The target was an SDR family oxidoreductase from Streptosporangiaceae, possibly a single domain of it.

Target sequence: MTVALAKQLGPRGITVNLVAPGVIDTDMHQGRLVGETLAWLSSQTPLGRLGTPQDVADTVAFLASYDSRYVTGHRLDVSGGTTM

Starting minibinder: PSLSATEAIFRAIVERLRSMPGDTEVVVEFDDDGEIHIRPVPNQRDDGPRPVSIHRNDSGSRVLTFRFNDR

Predicted starting complex, target first:
Amino acid sequence: MTVALAKQLGPRGITVNLVAPGVIDTDMHQGRLVGETLAWLSSQTPLGRLGTPQDVADTVAFLASYDSRYVTGHRLDVSGGTTM
Amino acid sequence: PSLSATEAIFRAIVERLRSMPGDTEVVVEFDDDGEIHIRPVPNQRDDGPRPVSIHRNDSGSRVLTFRFNDR
């Protein structure tokens, strides 16, 4: 739907994008990932760490701002590179 | 993401967007897969102040509408 909406709304100057979060560092606190699992997940991420909710929120803010006015119809993985 | 991660992301987005300057309205929709749809929209209606609204749409997705025309 993102691309279809982006095509529909583009003539009105409205961008439409999708953010897909990767592994985010809140399940560790509630489910308490064990150290080996945490180390493995971090090692699978090219940036070497799990994402945070703020990592995602800052990307959303960029896509909500005028700075991203030429970005539309895009699916953006916020995963630290895990989904490459 | 897990349900716990989705709620943490939701709260972080609400806080982050409230700090943004400007008068742009943004629709942010969380779908059942934990993916986040962002659609900035021009808002030319003057129905009074609506700084944040949270509702579920017909598909059950949680939707945030922000208005940034306060400073």
């Amino acid at each position: 739907m993102t691309v279809a909406l982006a095509k529909q709304l583009g003539p009105r100057g409205i961008t439409v994008n999708l953010v897909a979060p990767g592994v985010i560092d809140t399940d560790m606190h509630q489910g308490r990932l064990v150290g080996e699992t945490l180390a493995w997940l971090s090692s699978q991420t090219p940036l070497g760490r799990l994402g945070t909710p703020q990592d995602v929120a800052d990307t959303v803010a960029f896509l909500a701002s005028y700075d991203s006015r030429y970005v539309t119809g895009h699916r953006l993985d916020v995963s630290g590179g895990t989904t490459m | 993401p897990s349900l716990s991660a989705t709620e943490a992301i939701f709260r972080a987005i609400v806080e982050r967007l409230r700090s943004m300057p400007g008068d742009t309205e943004v629709v942010v929709e969380f779908d059942d897969d934990g993916e986040i749809h962002i659609r900035p929209v021009p808002n030319q209606r003057d129905d009074g102040p609506r700084p944040v609204s949270i509702h579920r749409n017909d598909s059950g997705s949680r939707v945030l509408t922000f208005r940034f025309n306060d400073r």

All structures and outcomes below were predicted rather than measured, and real binding may differ.

Arginine in place of the binder's Ala5, with leucine in place of Val41, was predicted to leave the binder about equally potent. Ala5, in the first helix, had only grazed target Ile24 and Thr26, whereas arginine hydrogen-bonded to the backbone of target Pro21 and Gly22. Leu41, in a loop, rested more fully against target Ile14. These contacts brought no evident advantage, and the starting design remained the parent sequence.

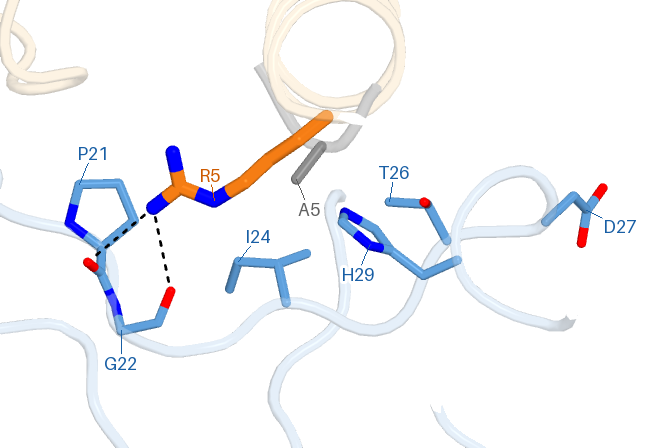
Arginine in place of Ala5 near target Pro21, Gly22, Ile24 and Thr26, with the old side chain gray, the new one orange and target residues blue. Each close-up shows one of several predicted models, with close polar atoms joined by dashes; the text counts only contacts that most of the models share.

On the next prediction, asparagine in place of Ser4 and serine in place of Gly34 would make binding weaker. Loop position 4 still only brushed target Thr26, while position 34, in the second strand, lost its slight contact with target Pro21, and the binder shifted. The strand may have needed glycine's flexibility.

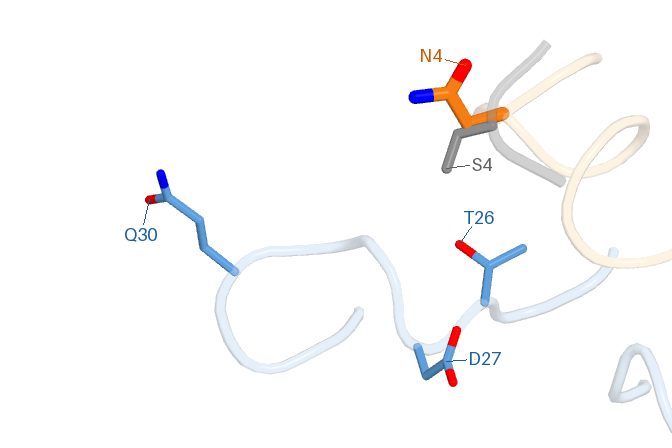
Asparagine in place of Ser4, with target Thr26, Asp27 and Gln30.

With proline in place of Leu17 and tyrosine in place of Glu35, modelled binding deteriorated. Position 17 lost its contact with target Ala61, and proline, lacking a backbone hydrogen-bond donor, may have disturbed the helix. Tyr35 still lay against target Leu18 and Ala20 but could not form the salt bridge to target Arg75.

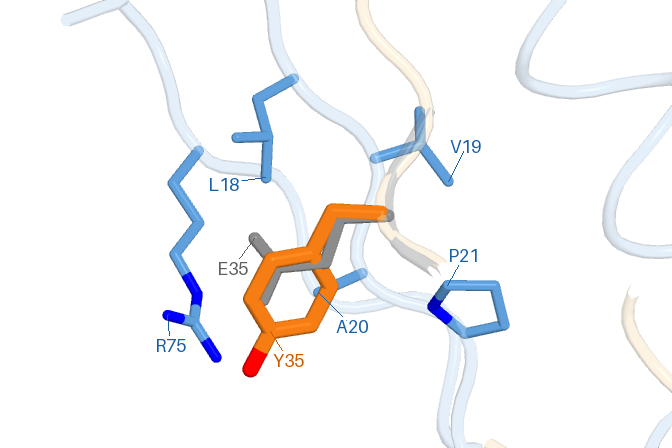
Tyrosine in place of Glu35, with target Leu18, Ala20 and Arg75.

The predicted outcome of leucine in place of Ala5 and glutamine in place of Arg39 was a loss of binding. Leu5 settled against target Ile24 and Thr26, but binder Ile9 lost its own contact with that isoleucine. Gln39, in the second strand, still met target Leu9, Ile14 and Val16. The contacts did not clearly explain the decline.

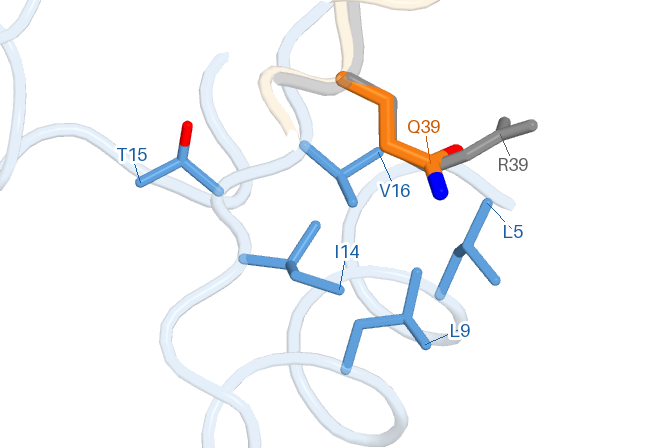
Glutamine in place of Arg39, with target Leu9, Ile14 and Val16.

The mutant with aspartate in place of Val41 and tryptophan in place of Pro42 was expected to bind more strongly than the parent sequence. Asp41 leaned on target Ile14, which Pro42 had previously touched. Trp42 made a backbone hydrogen bond with target Gly13, hydrogen-bonded to target Thr15, and spread against target Ser65, Tyr66 and Arg69. Binder Pro40 and Asn43 also gained hydrogen bonds, to the backbones of target Thr15 and Arg12 respectively. Exchanging proline for a large aromatic residue plausibly extended the strand pairing while covering more surface, although neither replacement was tested alone. This mutant became the parent sequence.

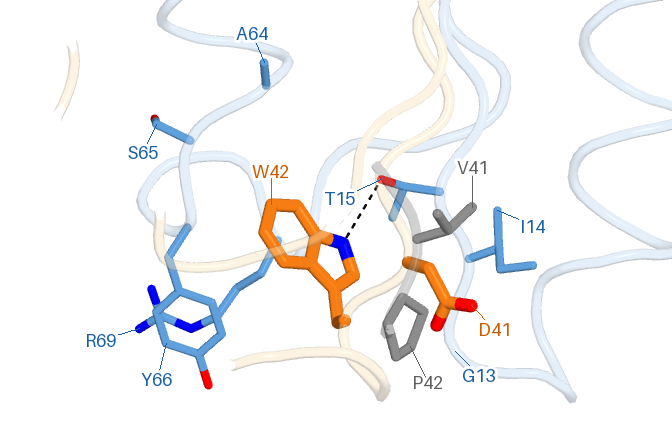
Tryptophan in place of Pro42 and aspartate in place of Val41, with the old binder laid onto the new pose beside target Gly13, Ile14, Thr15 and Tyr66.

For glutamate in place of Asp23 and leucine in place of Ile36, the prediction was much weaker binding. Loop position 23 lost its faint contact with target Tyr66. Leu36 stayed paired with target Val19 but no longer reached target Val60, and the backbone bonds of binder Pro40 and Trp42 disappeared. Isoleucine, branched at its beta carbon, may have supported the strand better.

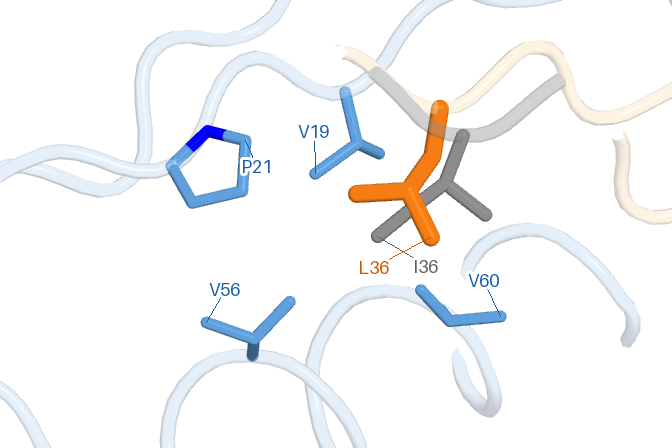
Leucine in place of Ile36, with target Val19, Pro21 and Val60.

Leucine in place of Ala8 and lysine in place of Ile13 rendered the binder far less potent in the model, which could not place it reliably. In the parent sequence these helix residues had faced target Pro53 and target Ala57 and Val60, respectively. A charge on that nonpolar patch was probably costly, though crowding at position 8 could have contributed.

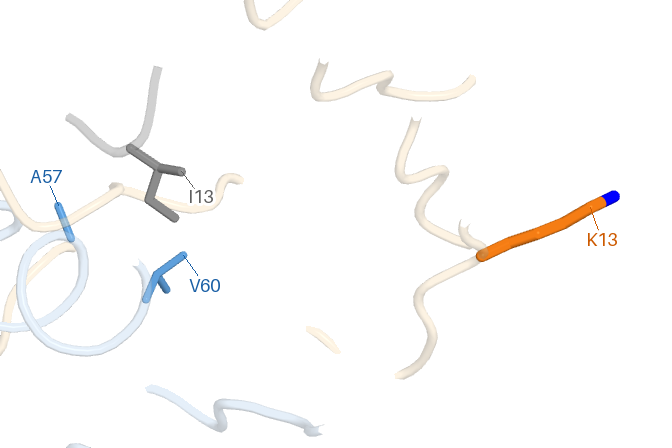
Lysine in place of Ile13, laid onto the earlier design's pose beside target Ala57 and Val60.

According to the prediction, methionine in place of Ile13 and glutamate in place of Arg16 would weaken binding. Methionine preserved the contacts with target Ala57 and Val60. Glu16, a helical turn away, hydrogen-bonded to target Gln54, but the salt bridge with target Asp58 gave way to two neighboring negative charges, a likely source of the loss.

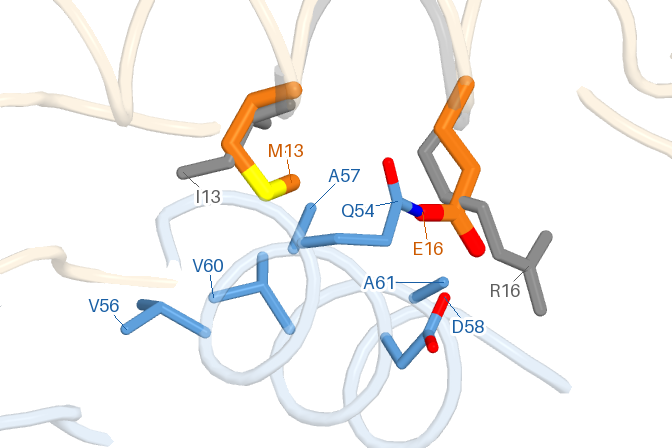
Glutamate in place of Arg16 and methionine in place of Ile13, with target Gln54, Ala57, Asp58 and Val60.

For the mutant with isoleucine in place of Ala12 and alanine in place of Arg16, computed binding fell sharply. Ile12 extended its helix contacts from target Pro53 to Gln54 and Ala57. Ala16, however, lost the salt bridge and scarcely reached target Ala61, which binder Met20 also left. This again suggested that position 16 needed a long, positive side chain.

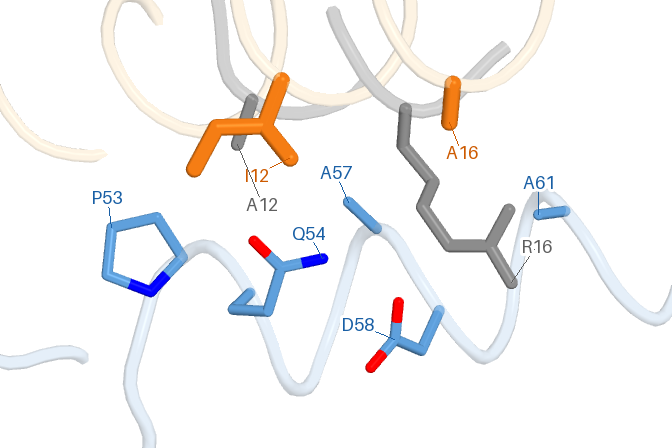
Isoleucine in place of Ala12 and alanine in place of Arg16, with target Pro53, Ala57, Asp58 and Ala61.

Isoleucine in place of Ala8 and threonine in place of Ile38 resulted in a large predicted loss of binding, with no dependable arrangement of the complex. Ile38 had projected from the second strand toward target Val19, Val60, Leu63 and Ala64. A hydroxyl group would probably suit that hydrophobic pocket poorly, but position 8 had also been enlarged again.

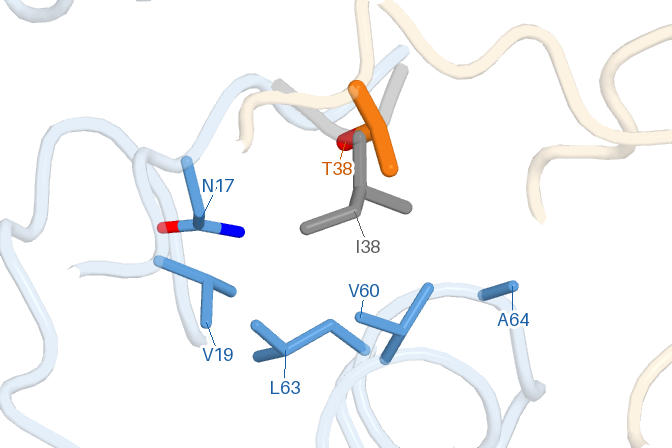
Threonine in place of Ile38, with target Val19, Val60, Leu63 and Ala64.

The mutant carrying leucine in place of both Ile38 and Asp41 was expected to bind far more weakly than the parent sequence. Leu38 kept its backbone bond to target Asn17 but lost target Val19 and Ala64. Leu41 made no lasting contact, and binder Pro40 and Trp42 lost their backbone bonds, suggesting that the end of the strand had loosened.

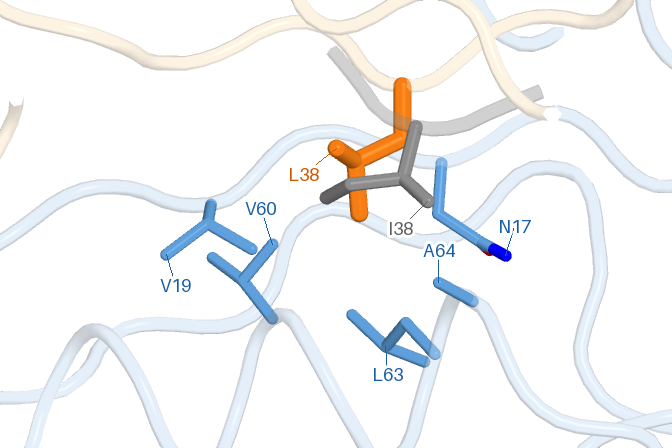
Leucine in place of Ile38, with target Asn17, Val19, Val60 and Ala64.

With valine in place of Ile36 and phenylalanine in place of Ile38, the prediction was greatly weakened binding. Both positions left the target, and the binder shifted so that its Val27, rather than residue 38, paired with target Asn17. The aromatic ring was perhaps too large for the pocket.

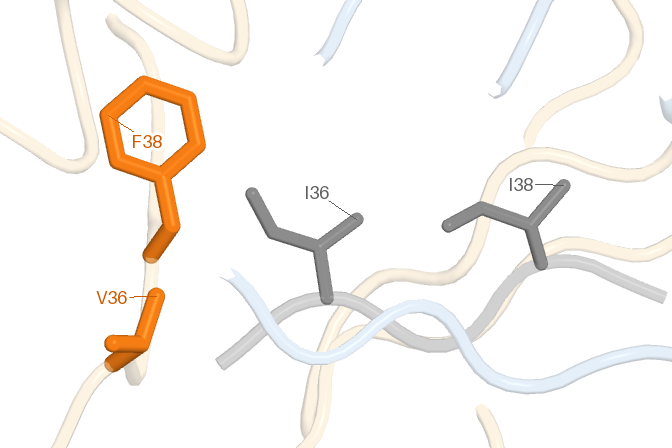
Phenylalanine in place of Ile38 and valine in place of Ile36, with the old binder laid onto the new pose and no target residue near enough to draw.

Tyrosine in place of Ala5 and leucine in place of Ile38 were predicted to make the binder far less potent. Tyr5 covered target Ile24 and Thr26 and hydrogen-bonded to the backbone of target Gly22, but binder Ala8 and Ile9 lost target Pro53. Leu38 again missed target Val19 and Ala64. Two poor results with leucine suggested that hydrophobicity alone was insufficient at position 38.

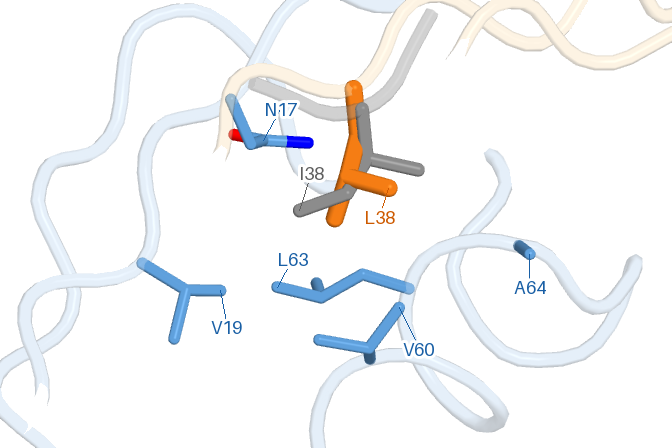
Leucine in place of Ile38, with target Val19, Val60, Leu63 and Ala64.

On the next prediction, arginine in place of Glu35 and valine in place of Ile38 would make binding stronger. Val38 lost target Val19 but kept the backbone bond to target Asn17 and contacts with target Val60, Leu63 and Ala64. Its compact, beta-branched, nonpolar shape may have suited both strand and pocket. Arg35 still lay against target Leu18 and Ala20, though now beside the like charge of target Arg75, so the old salt bridge appeared dispensable. The contacts did not account for the gain, and neither replacement was isolated. This mutant became the parent sequence.

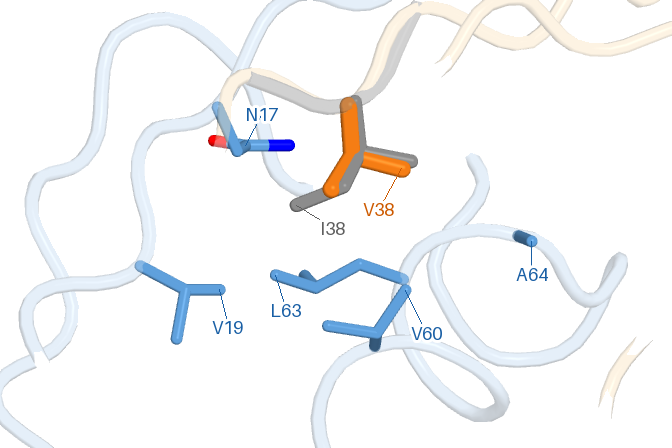
Valine in place of Ile38, with target Asn17, Val60, Leu63 and Ala64.

With glutamate in place of Ser4 and valine in place of Pro40, modelled binding declined. Glu4 reached target Met28. Val40 kept the backbone bond to target Thr15 but no longer nestled against it. Binder Val38 lost target Ala64, and the contacts of binder Asp23 and Arg45 with target Tyr66 were also disrupted.

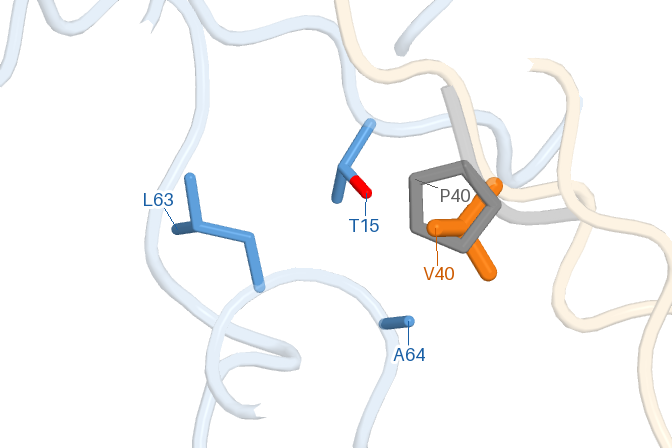
Valine in place of Pro40, with target Thr15, Leu63 and Ala64.

The computed outcome of leucine in place of Ile9 and tyrosine in place of Trp42 was a loss of binding. In the helix, Leu9 retained target Pro53 and Val56 but gave up target Pro21 and Ile24. Tyr42 kept most of tryptophan's contacts, although its side-chain hydrogen bond moved from target Thr15 to the backbone of target Ser65. Binder Asp23 and Arg45 again lost interactions with target Tyr66. Either replacement could have been responsible.

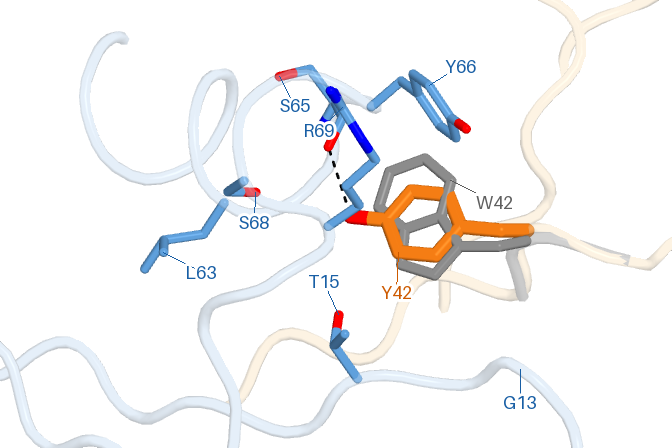
Tyrosine in place of Trp42, with target Gly13, Thr15, Ser65 and Tyr66.

The mutant with asparagine in place of Ser4 and histidine in place of Arg39 was expected to bind much more weakly than the parent sequence. Asn4 only skimmed target Met28, and His39 touched target Val16 as arginine had. The same interactions with target Tyr66 were lost, but the contacts did not explain so large a decline.

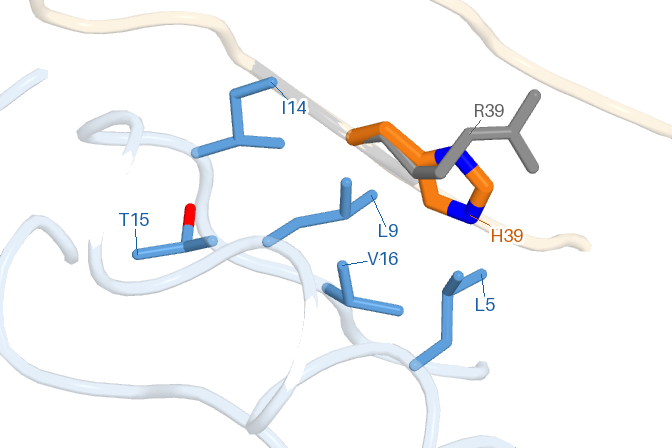
Histidine in place of Arg39, with target Leu9, Ile14 and Val16.

For valine in place of both Pro40 and Arg50, the prediction was weakened binding. Loop position 50 made no persistent target contact with either side chain. Val40 lost its snug fit against target Thr15, and the losses at target Ala64 and Tyr66 recurred. The repetition suggested that proline helped position this end of the strand.

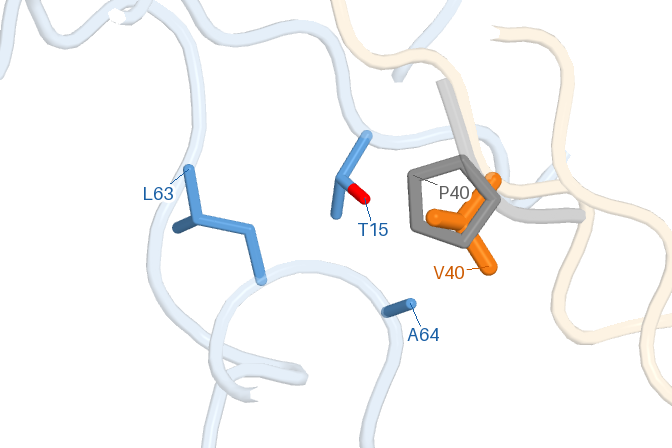
Valine in place of Pro40, beside target Thr15, Leu63 and Ala64.

The best design therefore carried Arg35, Val38, Asp41 and Trp42. It had a confidently modelled interface and was predicted to bind far better than the starting design.

Final sequence: PSLSATEAIFRAIVERLRSMPGDTEVVVEFDDDGRIHVRPDWNQRDDGPRPVSIHRNDSGSRVLTFRFNDR

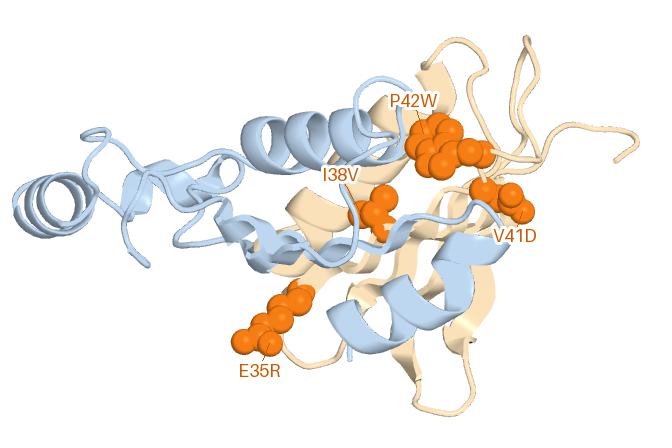
The whole final complex, with the target pale blue, the binder pale orange and side chains differing from the start as orange spheres.

The predictions favored a binder that paired a strand with the target and laid a helix alongside. In the strand, Ile36 paired with target Val19, and a compact, beta-branched hydrophobic residue at 38 paired with target Asn17 while facing target Val60, Leu63 and Ala64. Pro40, Asp41 and a large aromatic residue, Trp42, extended the interface to target Gly13, Ile14, Thr15 and Tyr66. In the helix, the favored pattern was alanine at 8 and 12 beside target Pro53, isoleucine at 9 and 13, leucine at 17, and arginine at 16 opposite target Asp58. The salt bridge to target Arg75 was not required.

The predictions disfavored mutants with leucine, threonine or phenylalanine at 38, bulk at 8, a charge at 13, proline at 17, or loss of Arg16, Arg39 or Pro40, while larger residues at 5 brought no net gain. Because replacements always came in pairs, each of these preferences remained an inference.